Client: My target is a DUF3263 domain-containing protein from Corynebacterium: MDDDQAEADAADGGIVFDDAALLAFEKAHPRPSGKKDDLIRERGLTPVSYYQRLNKLIDTAWAREKYPVMLAQLERLRKI

My starting nanobody is: EVQLVESGGGLVQAGGSLRLSCVASGITLSKWLVAWYRQPPGNERDWVATILGGLPYYADSVKGRFTVSRDNAKNTLYLQMNSLEPEDTATYYCWDGSGSIWGQGTLVTVSS

Folding the sequences together gives this model.
Amino acid sequence: MDDDQAEADAADGGIVFDDAALLAFEKAHPRPSGKKDDLIRERGLTPVSYYQRLNKLIDTAWAREKYPVMLAQLERLRKI
Amino acid sequence: EVQLVESGGGLVQAGGSLRLSCVASGITLSKWLVAWYRQPPGNERDWVATILGGLPYYADSVKGRFTVSRDNAKNTLYLQMNSLEPEDTATYYCWDGSGSIWGQGTLVTVSS
Repeated sequence: MDDDQAEADAADGGIVFDDAALLAFEKAHPRPSGKKDDLIRERGLTPVSYYQRLNKLIDTAWAREKYPVMLAQLERLRKI
Repeated sequence: EVQLVESGGGLVQAGGSLRLSCVASGITLSKWLVAWYRQPPGNERDWVATILGGLPYYADSVKGRFTVSRDNAKNTLYLQMNSLEPEDTATYYCWDGSGSIWGQGTLVTVSS
């Protein structure tokens, strides 16, 4: 029922930075930097829109199931 | 009501300094991610500096010149800007990542 990532890819004309890729990217690049911002822009987002999407994903059950350690840490930091 | 209010902008000569403040009300500033962004005239908002989990990070263009800090007792985020250049001219915004909210911005104009 929740397989509409293919629809987002098709609608965006081949842009492949879905929510799963975004979380994998955050795990690989946890620290802010100029390089991280450049990589985010290369994938079609602004740094602000990237962090807005990440913040929404922190509240989802599937992200917590897929990346339990990272999401638990992000939740603790956000709540403090 | 939840809001972020920036202040401290103005007109300054190149080489000068300014200190920006961002006071939060209605929320406690996030310890996860609070940041300064800037929007130069006619351009997109660009990242300037972030405090992530208590550690400061800076865009390459401002490293060594700008210092981000926070005062939790005052619920305030600061940006100390030194050695200002005309390219630093922009509206500066603070952003709280937990609430995904922006301030209204404060204009910094650096003249040569």

Consultant: The structures and binding effects discussed here all come from computation, not measurement.

Client: I need a binder at least as good as the starting one. Does the K31D variant clear that bar?

Consultant: Yes, it is predicted to surpass it, so the mutation stays. In CDR1, lysine rests against target I80, whereas aspartate only grazes target L77 and K79. A negative charge may suit the nearby K79, though no salt bridge appears.

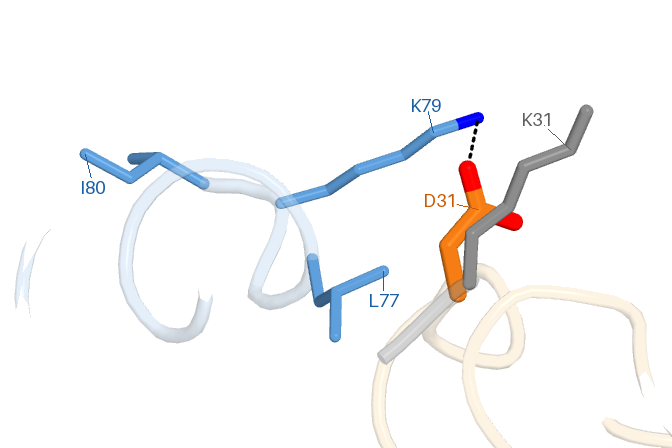
K31D near target L77, K79 and I80, with the old side chain gray, the new orange and target residues blue. Throughout, dashed lines are the polar contacts of just the one model drawn; some don't hold up in repeat predictions, and the text doesn't count them.

Client: Does L52R leave binding intact?

Consultant: No, it impairs predicted binding and is dropped. The CDR2 leucine lies against target P32, and with arginine the binder cannot be placed reliably. A flexible, charged side chain probably suits that proline ring poorly.

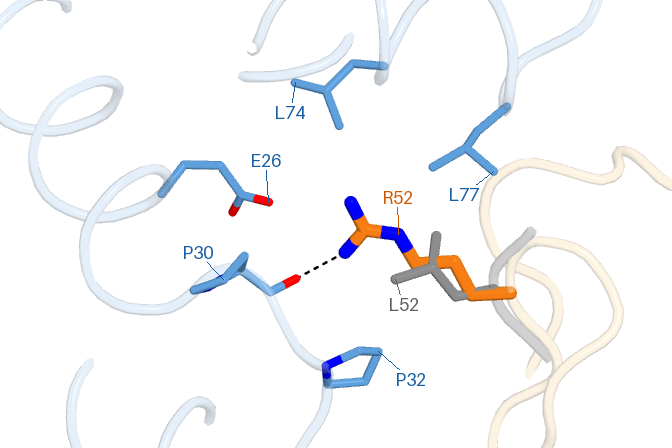
L52R with target E26, P30, P32, L74 and L77.

Client: Would L33Y+L52Y make a stronger or weaker binder?

Consultant: Stronger, by prediction, and both carry forward. Binder Y33 keeps the leucine's contact with target Y51. Binder Y52 still covers target P32 and adds a hydrogen bond to target E26, while binder W95 gains contact with target Q52. The new bond plausibly helps, but this trial cannot divide the credit.

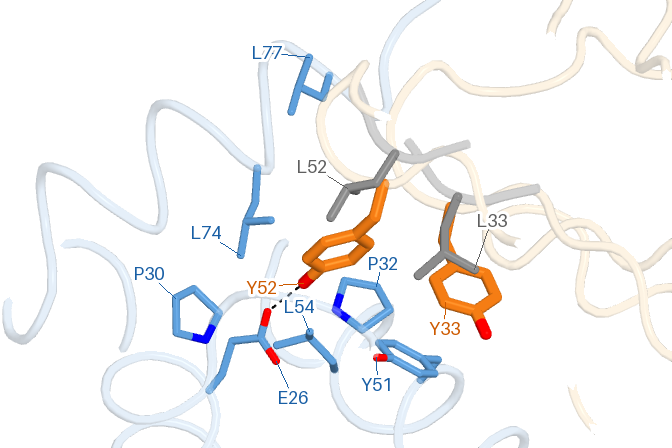
L33Y+L52Y with target E26, P32 and Y51.

Client: Is W32Y an improvement or a regression over the best design so far?

Consultant: A predicted regression, so it is set aside. The CDR1 tryptophan touches target Y51, L54, N55, I58, L77 and R78, and bonds to L77 backbone to backbone. With the smaller tyrosine, the binder shifts and Y32 hydrogen-bonds to target Q52 instead. Binder D31 loses a backbone bond to target L77, and binder W95 leaves target Y51 and Q52.

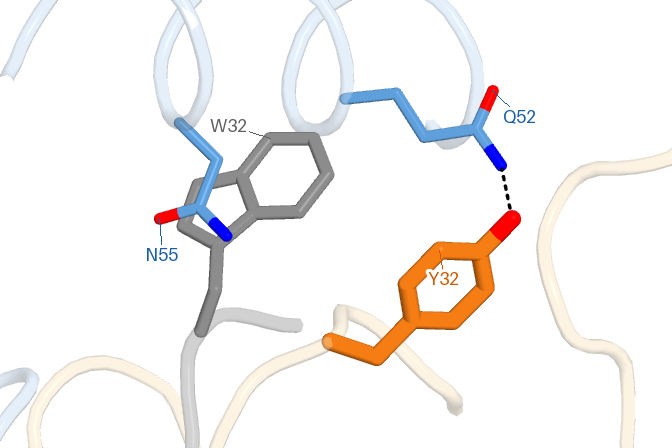
W32Y with target Q52 and N55, the old binder overlaid on the new pose.

Client: What does T28I+Y57L do to binding?

Consultant: It greatly weakens predicted binding, and neither stays. Binder T28 meets target I80, and Y57 in CDR2 lies against target R31 and P32. The variant has no dependable placement, and either mutation could be responsible.

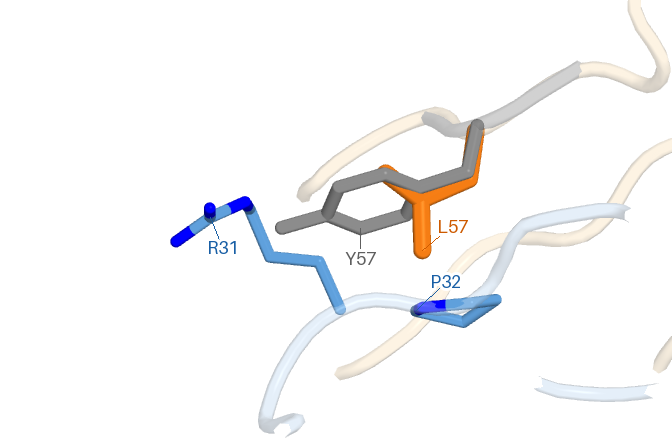
Y57L overlaid on the earlier pose, with target R31 and P32.

Client: Does W32Y+Y57L at least match the best design so far?

Consultant: No, it is predicted to fall far short. It alters both the binder's broad contact around target L54 and I58 and its ring against target P32. No clear arrangement emerges, perhaps because two anchors are disturbed together.

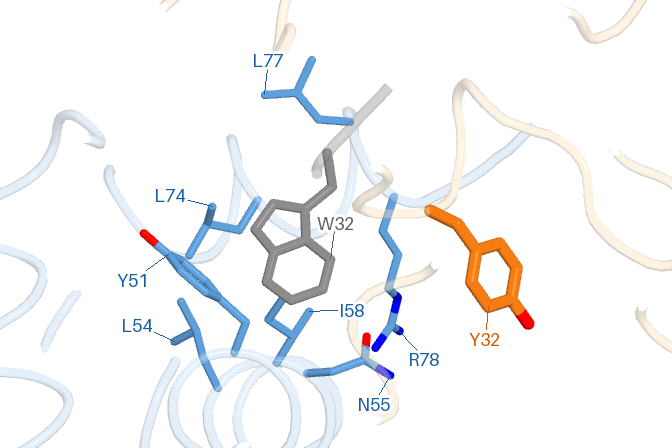
W32Y overlaid on the earlier pose, with target L54, N55, I58 and L77.

Client: Does D31L leave binding intact?

Consultant: No, modelled binding suffers, so aspartate stays. Leucine still touches target L77, but the backbone hydrogen bond to it disappears. The side chain may influence how the binder's loop lines up.

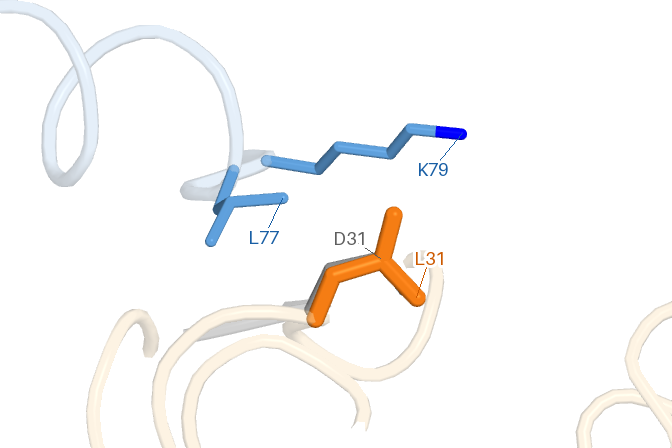
D31L with target L77 and K79.

Client: With Y33T+G53K, would you call the binder stronger or weaker?

Consultant: Much weaker in the prediction, with no settled position on the target. Threonine removes the ring against target Y51, and lysine adds bulk and charge where glycine skims target L77. Either could hurt, and both are discarded.

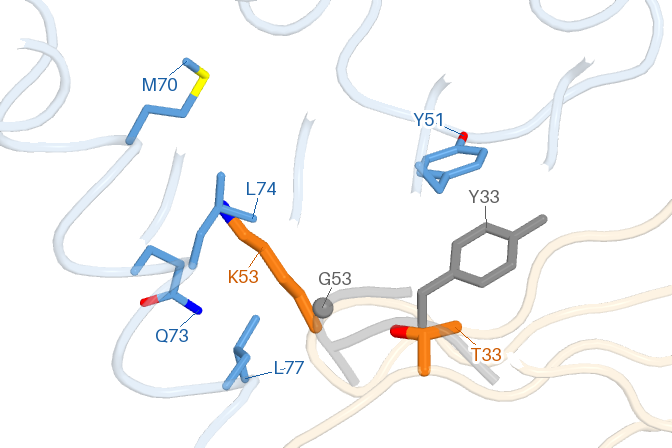
Y33T+G53K overlaid on the earlier pose, with target Y51, L74 and L77.

Client: Is T28V+G53A an improvement or a regression?

Consultant: A computed regression, so neither is kept. Binder A53 sits more fully against target L77 than glycine does, but V28 loses threonine's contact with target I80. Gaining one contact does not guarantee a better interface.

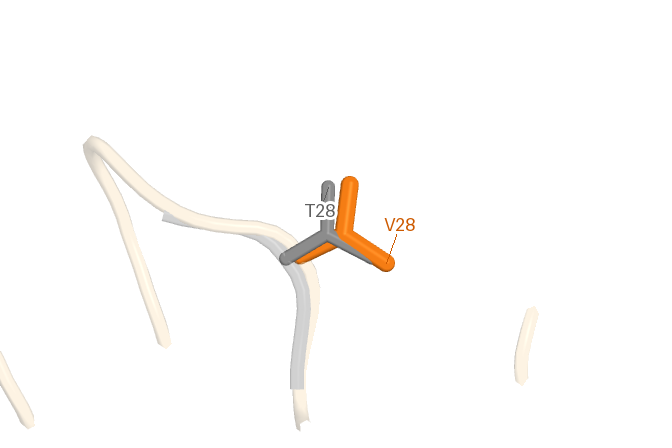
T28V, the old binder overlaid on the new pose, with no target residue close enough to draw.

Client: What does D31T+Y57G do to binding?

Consultant: It is expected to weaken it severely, leaving no trustworthy complex. Binder D31 holds target L77, and Y57 covers target R31 and P32. Glycine removes that cover entirely, a plausible cause, though threonine may contribute.

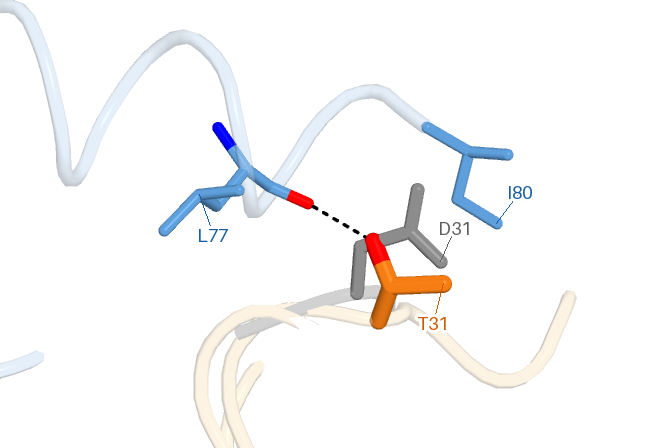
D31T with target L77 and I80.

Client: Does G54Y+Y57R clear the bar set by the best design so far?

Consultant: No, the prediction puts it far below, without a reliable fit. Binder G54 has no stable target contact to begin with. Arginine at binder position 57 would put a positive charge near target R31, which may repel it.

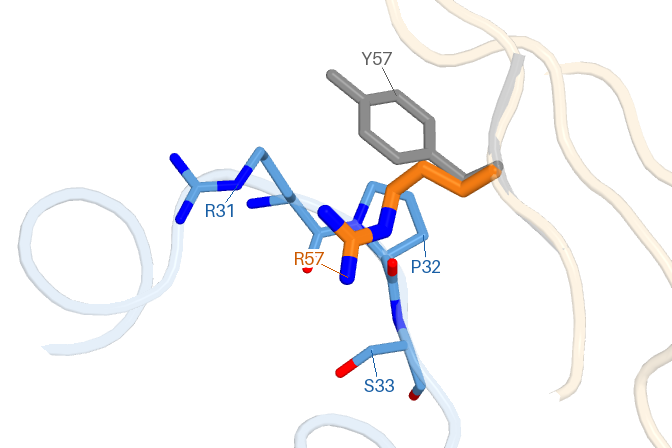
Y57R overlaid on the earlier pose, with target R31, P32 and S33.

Client: Does binding survive W32H+S98K intact?

Consultant: No, predicted binding is badly impaired, and the binder's placement becomes uncertain. Histidine offers less nonpolar surface than tryptophan to target L54 and I58. S98 in CDR3 bonds through its backbone to target N55 and touches target R78, where lysine might be repelled.

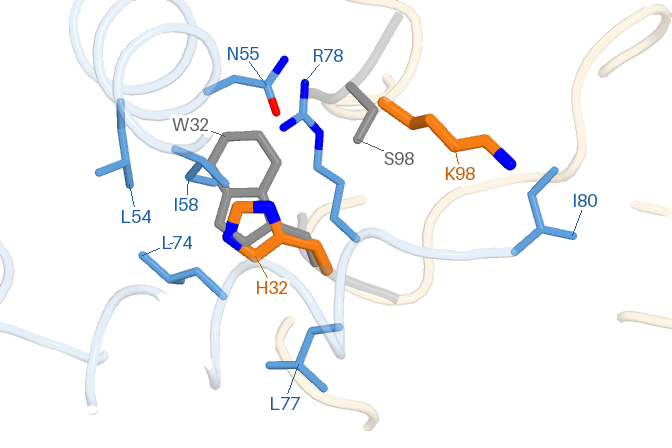
W32H+S98K with target L54, N55, I58 and R78.

Client: Would Y52R+Y57L give a stronger or weaker binder?

Consultant: Far weaker, as modelled, with no convincing arrangement. Both binder rings against target P32 go, along with the hydroxyl that can bond to target E26. Arginine could in principle pair with that glutamate, but no rescue appears.

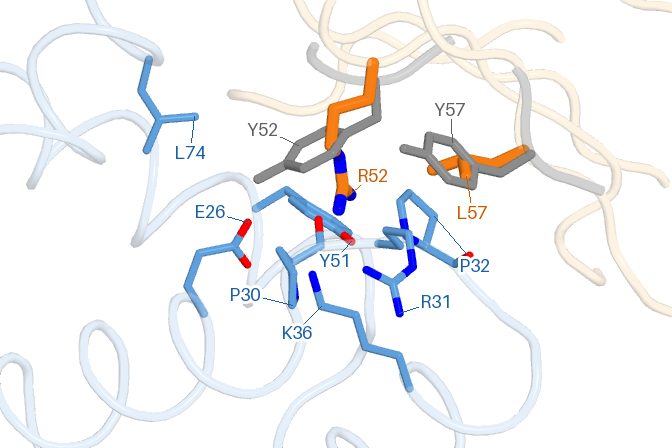
Y52R+Y57L overlaid on the earlier pose, with target E26, R31 and P32.

Client: For binding, is W32Y+G99R an improvement or a regression?

Consultant: A predicted improvement, and it becomes the best design so far. Binder Y32 keeps most of tryptophan's contacts, including the backbone bond to target L77, and adds hydrogen bonds to the backbone of target Y51 and N55. Binder S100 gains contact with target Q52, while binder T50 eases off target P32.

Since W32Y alone fares worse, G99R makes the difference here. Yet neither glycine nor arginine at that CDR3 position steadily touches the target, so its effect may be indirect, perhaps through loop shape.

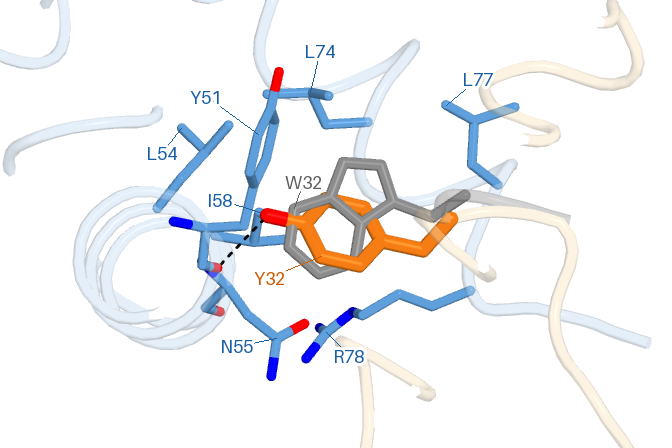
W32Y with target Y51, L54, N55, I58 and L77.

Client: What does S30A+S100N do to binding?

Consultant: It sharply weakens computed binding, so both serines stay. Binder S30 touches target R78, and S100 now hydrogen-bonds to target Q52. The variant finds no reliable fit, suggesting that at least one site prefers a small hydroxyl side chain.

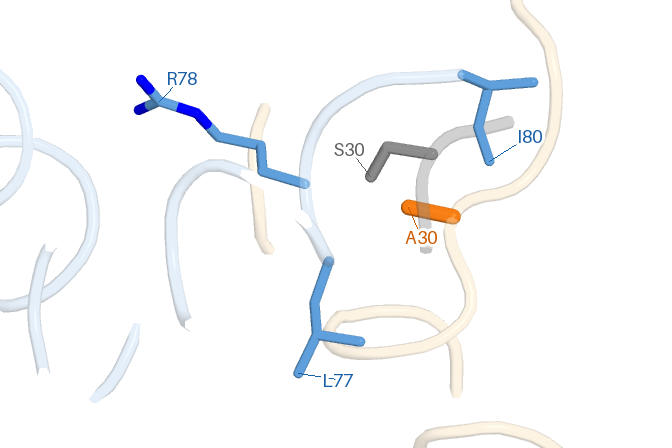
S30A with target L77, R78 and I80.

Client: Is T50Y+S98T at least as good as the best design so far?

Consultant: No, it is predicted to fall far short, with no clear placement. Binder T50 only brushes target P32, but there may be no room for tyrosine. Branching at binder position 98 could also disturb its backbone bond to target N55.

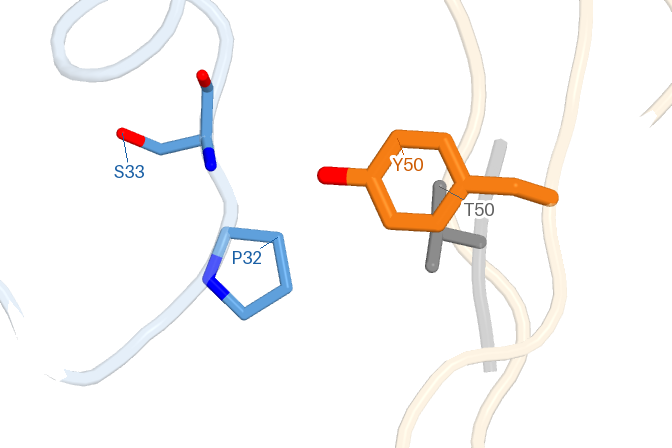
T50Y with target P32 and S33.

Client: Does D31R+Y52F leave binding intact?

Consultant: No, it heavily impairs modelled binding. Binder F52 keeps target P32 but, lacking the hydroxyl, loses the bond to target E26. Binder R31 trades target L77 for R78 and I80, bonding to the latter's backbone. Binder S30 also loses target R78, and Y32 its bond to target N55, so the damage may have several sources.

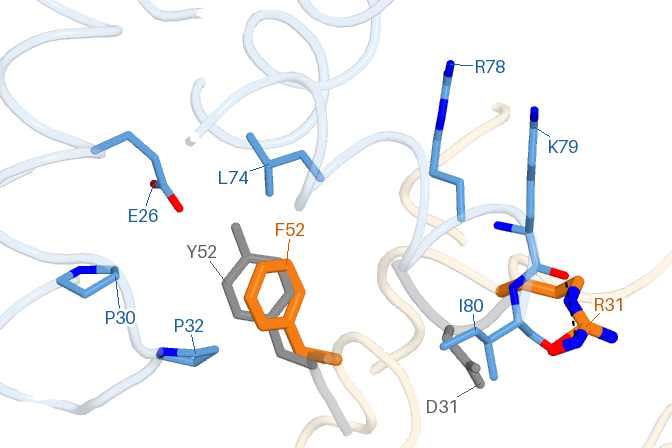
D31R+Y52F with target E26, P32, R78 and I80.

Client: Would Y52V make the binder stronger or weaker?

Consultant: Much weaker, by prediction, so tyrosine stays. It bonds to target E26 and rests on target P32 and Y51, whereas valine merely grazes target P32 and L77. Binder Y32 also loses target L54. This site seems to need tyrosine's reach and polar tip.

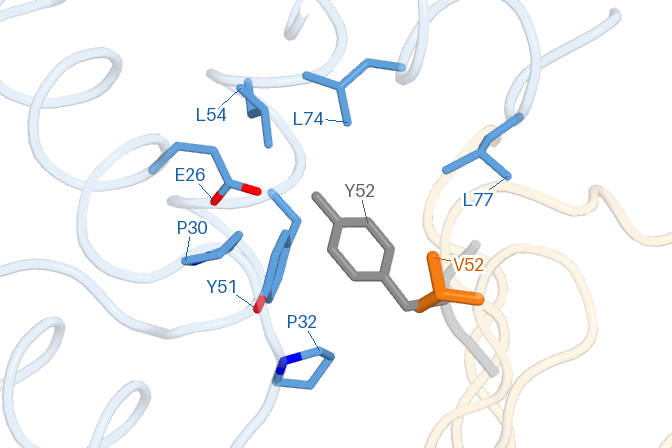
Y52V with target E26, P32, Y51 and L77.

Client: Is L29F an improvement or a regression?

Consultant: A predicted improvement, and it is kept. Leucine and phenylalanine at this CDR1 position both scarcely reach target I80, so their own contacts do not explain it. Binder Y33 gains contact with target P32, possibly because the loop settles differently.

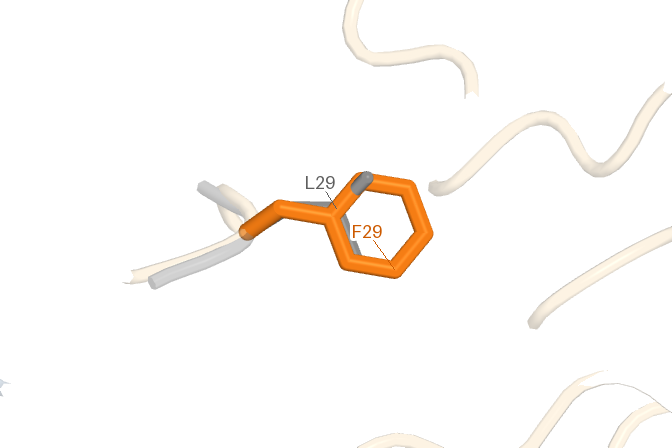
L29F, with no target residue close enough to draw.

Client: Which design is best overall?

Consultant: The one carrying L29F+K31D+W32Y+L33Y+L52Y+G99R, which has a confidently modelled interface and is predicted to bind far better than the start: EVQLVESGGGLVQAGGSLRLSCVASGITFSDYYVAWYRQPPGNERDWVATIYGGLPYYADSVKGRFTVSRDNAKNTLYLQMNSLEPEDTATYYCWDGSRSIWGQGTLVTVSS

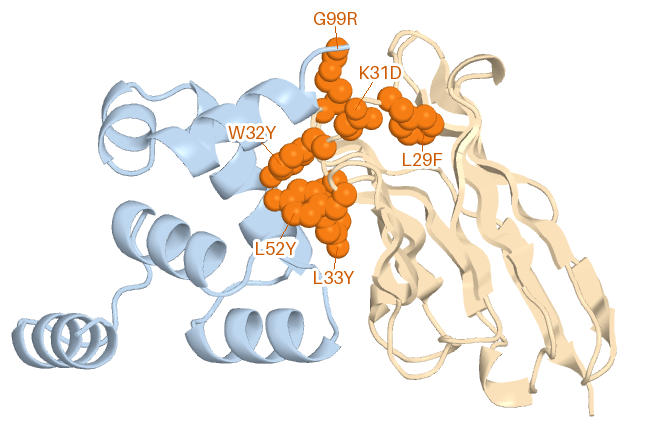
The final complex, with the target pale blue, the binder pale orange and mutated side chains as orange spheres.

Client: What does this target want from a binder?

Consultant: The predictions favor aromatic rings around target P32: tyrosines at binder positions 33, 52 and 57, with Y52 also bonding to target E26. They favor binder Y32 against the helical surface at target L54, N55 and I58, provided R99 accompanies it. In CDR1, they also prefer D31, whose backbone pairs with target L77, and F29, which seems to act indirectly.

Small polar binder residues line the rest: T28, S30, S98 and S100 meet target I80, R78, N55 and Q52, respectively. Binder Y37, W95 and W102 cover target V48, and binder W47 meets target P32, though no trial tests these four.

The predictions disfavor arginine or valine at binder position 52, leucine at 31, and W32Y alone. Every variant replacing binder Y57 fares far worse, although always alongside another mutation, so keeping that ring is the cautious choice.